The target was a DUF5329 domain-containing protein from Pseudomonadota.

Target sequence: MKKTLIATLAVALWSSGTAFATAPDATRTEVTRLLDAVEKSQCQFNRNGSWHDAKAARAHLQKKYDYLDKKKMLTNTESFIERGATGSSMSGDPYQMRCPGTAVVNSADWLKAELARVRK

Starting antibody Fv, numbered sequentially along each chain: VH: EVQLVQSGAEVKKPGASVKVSCKASGYTFHDYGIHWVRQAPGQGLEWIGYIYPARGKTTYRRKFQGRVTMTADTSTSTVYMELSSLRSEDTAVYYCARLDIDDGIDADKDYWGQGTLVTVSS VL: DVQVTQSPSSLSASVGDRVTITCRSSQSLYLYEIGDALSWYLHKPGKAPQLLIYEATSRASGVPDRFSGSGSGTDFTLTISSLQPEDFATYYCQQYQSTPRTFGQGTKVEIK

All structures and outcomes described here were computed, not measured.

The first round made light Tyr32Leu in CDR-L1, where the tyrosine lay against the target's helical Glu82 and Arg83. The substitution appeared to improve predicted binding and entered the parent sequence. Leucine kept the Glu82 contact and a backbone hydrogen bond to Arg83, while heavy Asp103 gained bonds to target Ser89. The smaller side chain may have let the loops settle more favorably.

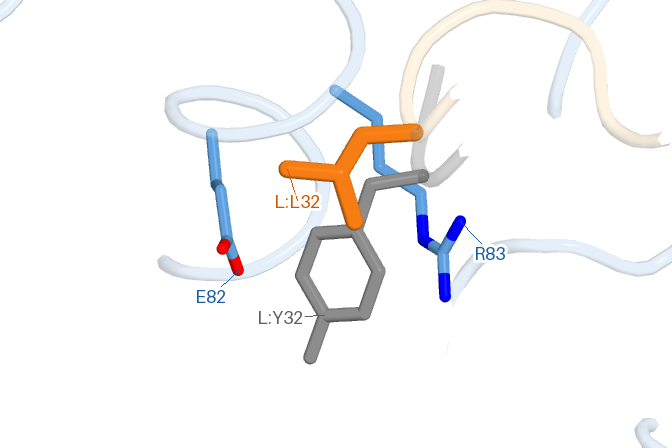
Light Tyr32Leu beside target Glu82 and Arg83, with the old side chain gray, the new one orange and target residues blue. These views use one predicted model apiece and draw its polar contacts as dashes; the discussion ignores those that don't recur across predictions.

Light Glu55Arg reversed the charge of a CDR-L2 residue that hydrogen-bonded to target Tyr67 and formed a salt bridge with target Lys71. It severely compromised predicted affinity and was dropped. No reliable pose emerged, though repulsion from the lysine was a plausible cause.

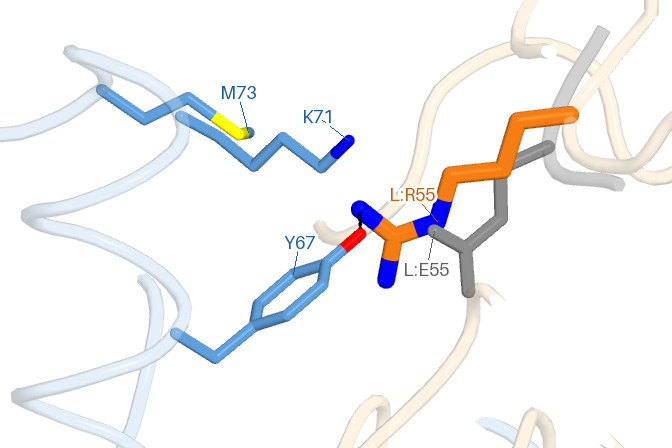
Light Glu55Arg with target Tyr67, Lys71 and Met73.

Light Leu31Ile altered a CDR-L1 residue that only grazed target Ser89. Modelled binding moved downward, so leucine stayed. Isoleucine brushed target Met73 and Ser89, and heavy Tyr52 gained contact with target Met90, none of which explained the decline.

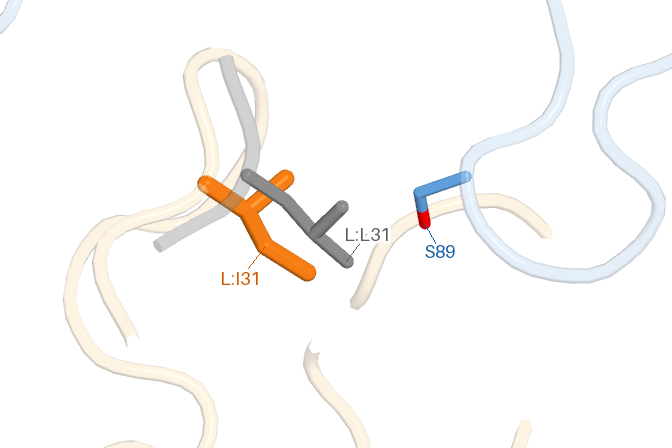
Light Leu31Ile near target Ser89.

Light Leu31Lys replaced the same loosely engaged leucine with a long, charged side chain. Here predicted binding improved, and lysine joined the parent sequence. It rested against target Ser89 and hydrogen-bonded to its backbone, suggesting that this loop suited a far-reaching hydrogen-bond donor better than a hydrocarbon.

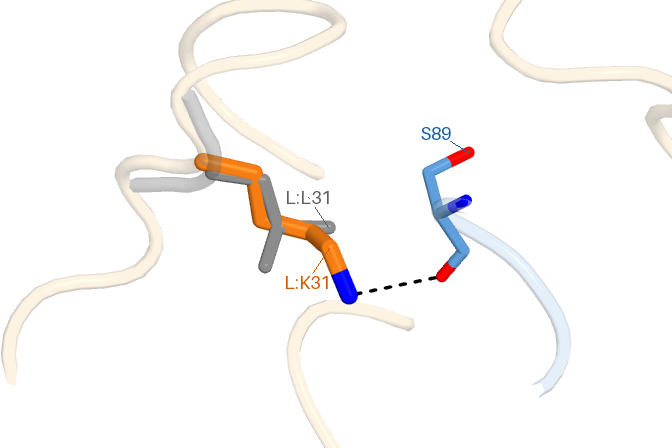
Light Leu31Lys near target Ser89.

Light Leu32Tyr put tyrosine back where leucine touched target Glu82 and bonded through its backbone to target Arg83. For this binder, the reversal greatly hindered computed binding, and leucine was retained. Tyrosine added a hydrogen bond to Glu82 and contact with Arg83, but light Ile34 lost its backbone bond to target Lys71. The ring may have gained local contacts at the expense of the rest of CDR-L1.

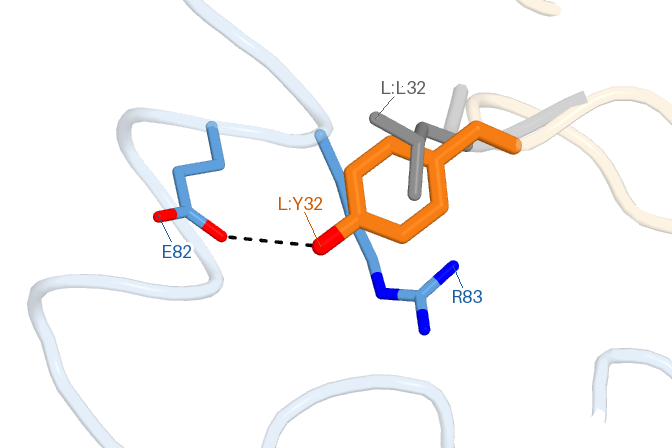
Light Leu32Tyr with target Glu82 and Arg83.

Heavy His30Thr changed a CDR-H1 residue in marginal contact with target Ser50. Predicted binding stayed about level, and the parent sequence stood. Threonine was equally peripheral, which probably accounted for the tolerance. New bonds from heavy Asp102 to target Ser89 and Met90 brought no evident benefit.

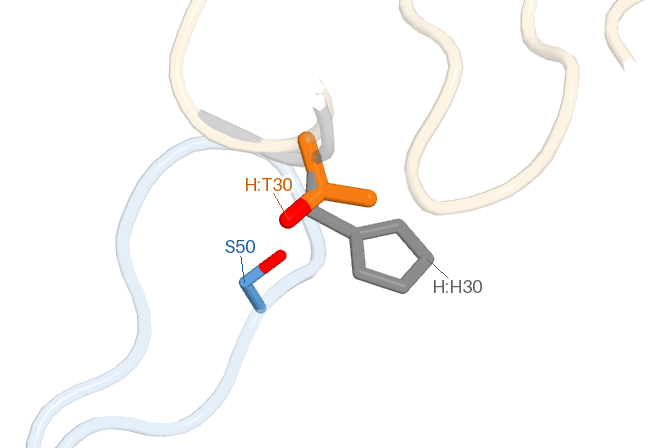
Heavy His30Thr near target Ser50.

Heavy Asp102Gly removed a CDR-H3 side chain that, in the parent model, paired with target Arg47 and lay against target His60. It appeared to have essentially no effect on predicted binding and was not kept. Glycine made a backbone hydrogen bond to target Ser89, while heavy Asp103 lost its bond to target Tyr95. Asp102 changed partners between models, so its individual contacts may have mattered little.

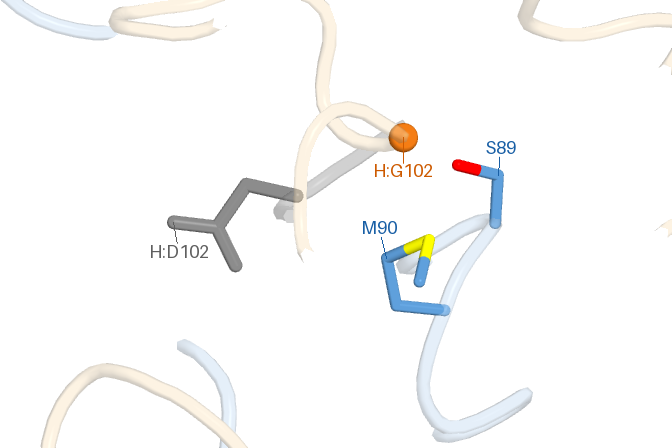
Heavy Asp102Gly with target Ser89 and Met90, the old binder overlaid on the new pose.

Light Glu33Asp shortened a CDR-L1 side chain that rested against target Ser89. The substitution sharply reduced expected affinity and was rejected, although aspartate formed a hydrogen bond to that serine. With the charge unchanged, the likely cost was the reach and packing provided by glutamate's extra methylene.

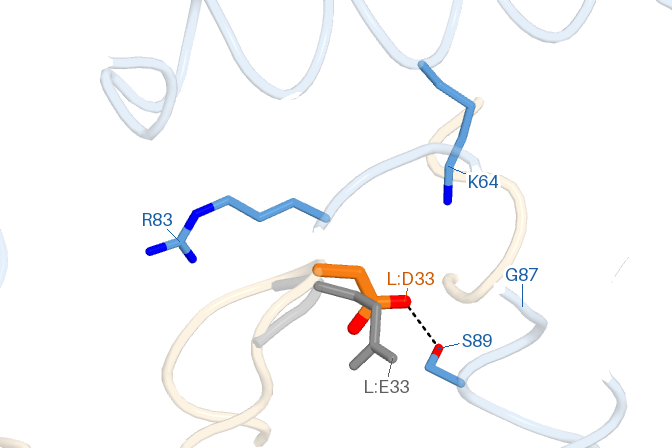
Light Glu33Asp with target Lys64, Arg83, Gly87 and Ser89, the old binder overlaid on the new pose.

Heavy Asp103Gln came next, in CDR-H3. The aspartate formed a salt bridge with target Lys64, touched target Ser88, and hydrogen-bonded to target Ser89 and Tyr95. The predicted direction for binding was downward, and aspartate remained. Glutamine preserved only a backbone bond to Lys64, suggesting that a short carboxylate fitted between the lysine and the hydroxyl groups better than a longer, neutral amide.

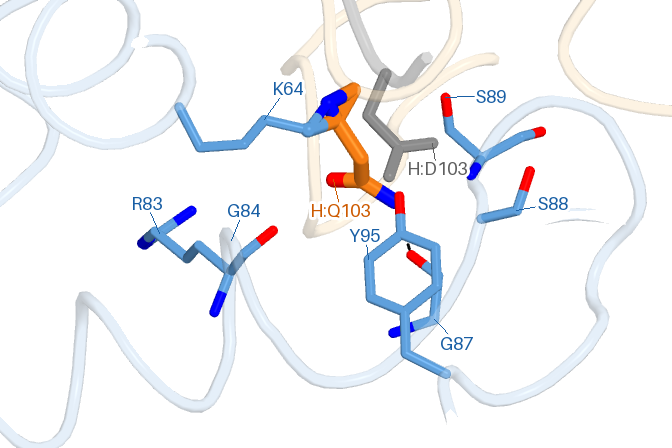
Heavy Asp103Gln among target residues including Lys64, Ser88, Ser89 and Tyr95.

Light Ile34Trp enlarged a CDR-L1 residue that sat against target Tyr67 and bonded through its backbone to target Lys71. In this round modelled binding deteriorated badly, and the substitution was discarded. Tryptophan still met Tyr67 and also bonded to target Ser89, but the Lys71 bond vanished and light Glu55 no longer lay against Tyr67. Despite added contacts elsewhere, its bulk probably disturbed the fit along this helix.

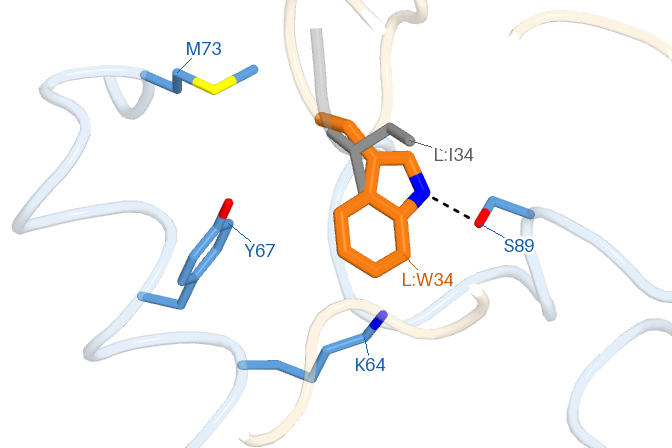
Light Ile34Trp with target Lys64, Tyr67, Met73 and Ser89.

Light Glu55Trp placed an aromatic ring where glutamate engaged target Tyr67 and Lys71. For this binder, it hindered predicted binding, so glutamate stayed. Tryptophan leaned on Tyr67 but made neither the hydrogen bond nor the salt bridge, and light Ile34 lost its bond to Lys71. Together with the arginine result, this suggested that removing the negative charge was costly and reversing it costlier.

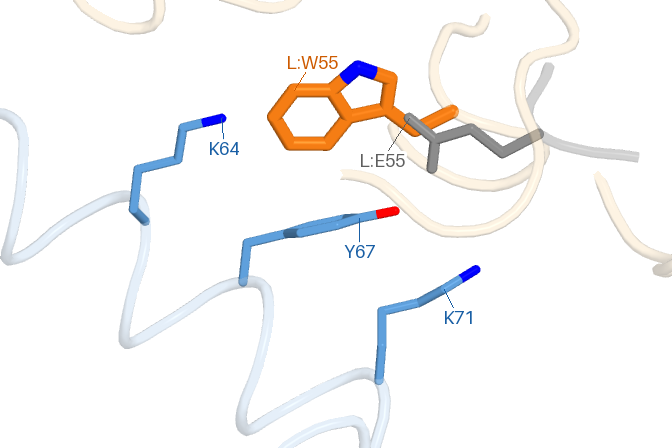
Light Glu55Trp with target Lys64, Tyr67 and Lys71.

Light Lys31Asn exchanged the lysine bonded to the backbone of target Ser89 for a short amide. Computed binding dropped steeply, and lysine was kept. Asparagine only skimmed target Met73 and Ser89, the binder shifted, and light Glu33 bonded to the Ser89 backbone instead. Polarity alone seemed insufficient without lysine's length or charge.

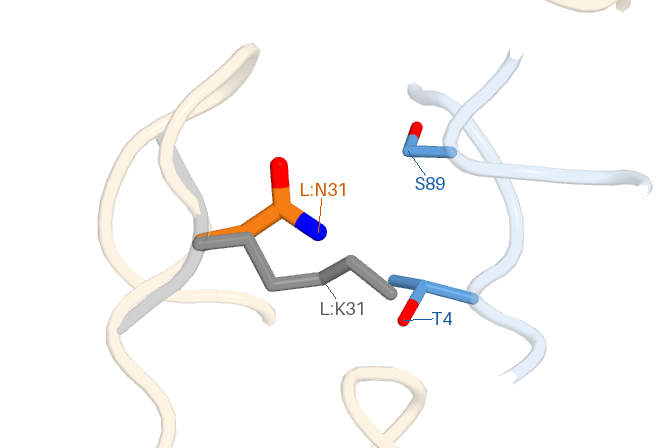
Light Lys31Asn with target Thr4 and Ser89, the old binder overlaid on the new pose.

Light Arg101Leu changed a CDR-L3 residue that scarcely reached target Met90. The substitution greatly boosted predicted affinity and entered the parent sequence. Leucine also made little contact, but heavy Ile101 now met Met90, and heavy His30 and Asp102 gained hydrogen bonds to target Ser50 and Ser88, respectively. Heavy Asp103 lost its bond to target Tyr95. The benefit was probably indirect, with removal of a bulky charge near the methionine letting the heavy chain sit better.

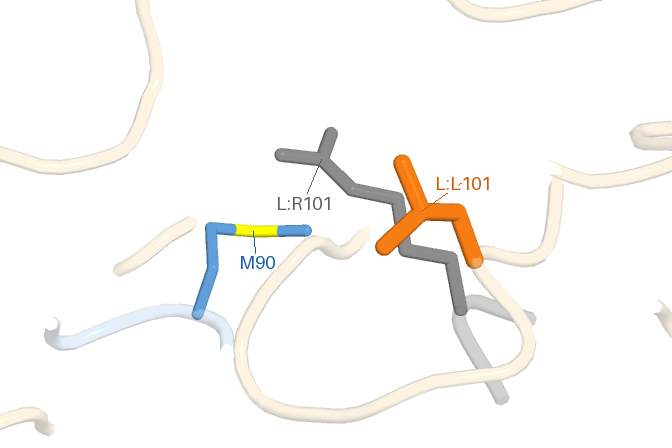
Light Arg101Leu near target Met90.

Heavy Tyr52Phe removed the hydroxyl from a CDR-H2 ring lying against target Asn48. Predicted binding showed no clear movement either way, and tyrosine remained. Phenylalanine kept that contact and also touched target Met90, so the hydroxyl seemed dispensable.

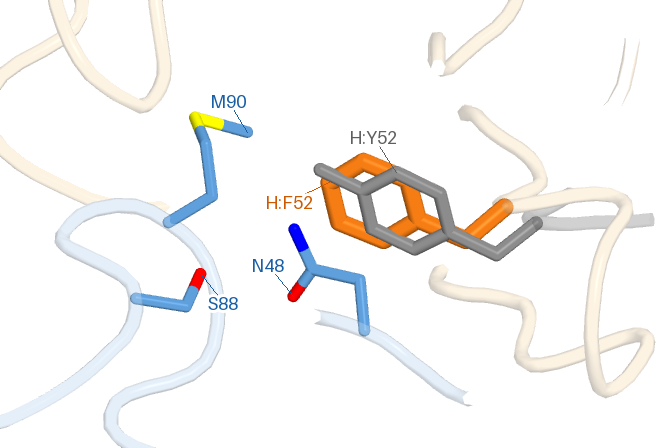
Heavy Tyr52Phe with target Asn48, Ser88 and Met90.

Heavy Arg55Asn replaced a CDR-H2 residue that touched target Gly49 and formed a salt bridge with target Asp93. The takeaway was that modelled binding held roughly steady, leaving the parent sequence unchanged. Asparagine kept the Gly49 contact but lost the bridge. A new bond from heavy Tyr52 to target Asn48 may have compensated, as may heavy Lys57, another partner of Asp93.

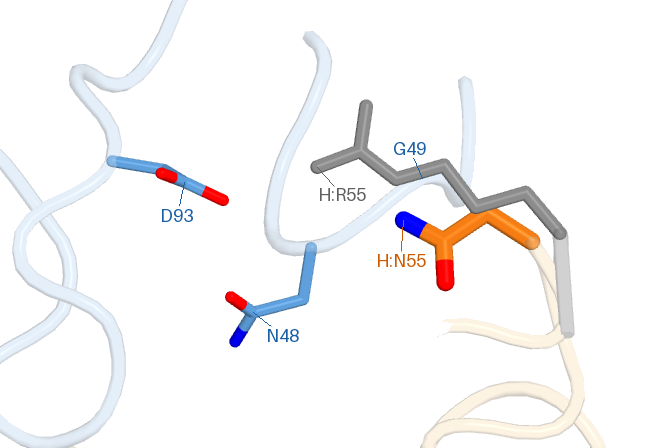
Heavy Arg55Asn with target Asn48, Gly49 and Asp93.

The best design overall carried light Leu31Lys + Tyr32Leu + Arg101Leu. It was predicted to bind far better than the start, with a confidently modelled interface.

Final sequence: VH: EVQLVQSGAEVKKPGASVKVSCKASGYTFHDYGIHWVRQAPGQGLEWIGYIYPARGKTTYRRKFQGRVTMTADTSTSTVYMELSSLRSEDTAVYYCARLDIDDGIDADKDYWGQGTLVTVSS VL: DVQVTQSPSSLSASVGDRVTITCRSSQSLYKLEIGDALSWYLHKPGKAPQLLIYEATSRASGVPDRFSGSGSGTDFTLTISSLQPEDFATYYCQQYQSTPLTFGQGTKVEIK

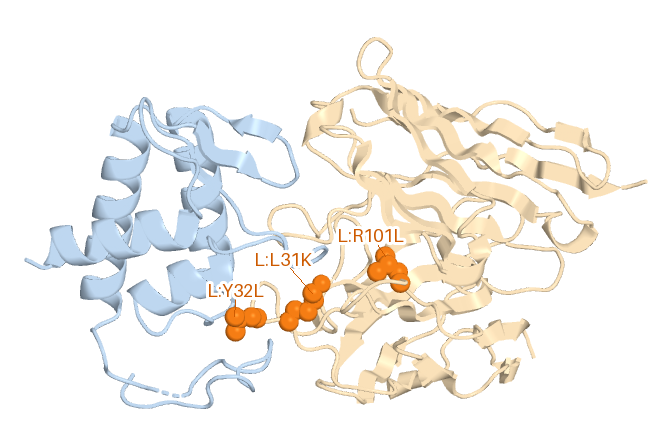
The final complex, with the target pale blue, the binder pale orange and side chains differing from the start as orange spheres.

The predictions favored a closely fitted CDR-L1 spanning the target's Ser89 loop and neighboring helices. On the light chain, that meant a long donor, Lys31, and a full-length Glu33 at target Ser89, with aliphatic Leu32 at target Glu82 and Ile34 at target Tyr67. They also favored acids facing the target's helical lysines: light Glu55 at Lys71 and heavy Asp103 at Lys64, although the latter pair kept only a backbone bond in the final model. Near target Met90, nonpolar light Leu101 was much preferred to arginine.

The changes to avoid, by these predictions, were large aromatics at light 32, 34 and 55, shorter side chains at light 31 and 33, a positive charge at light 55, and glutamine at heavy 103. Heavy 30, 52, 55 and 102 each tolerated the one substitution tried, even where a modelled salt bridge was lost.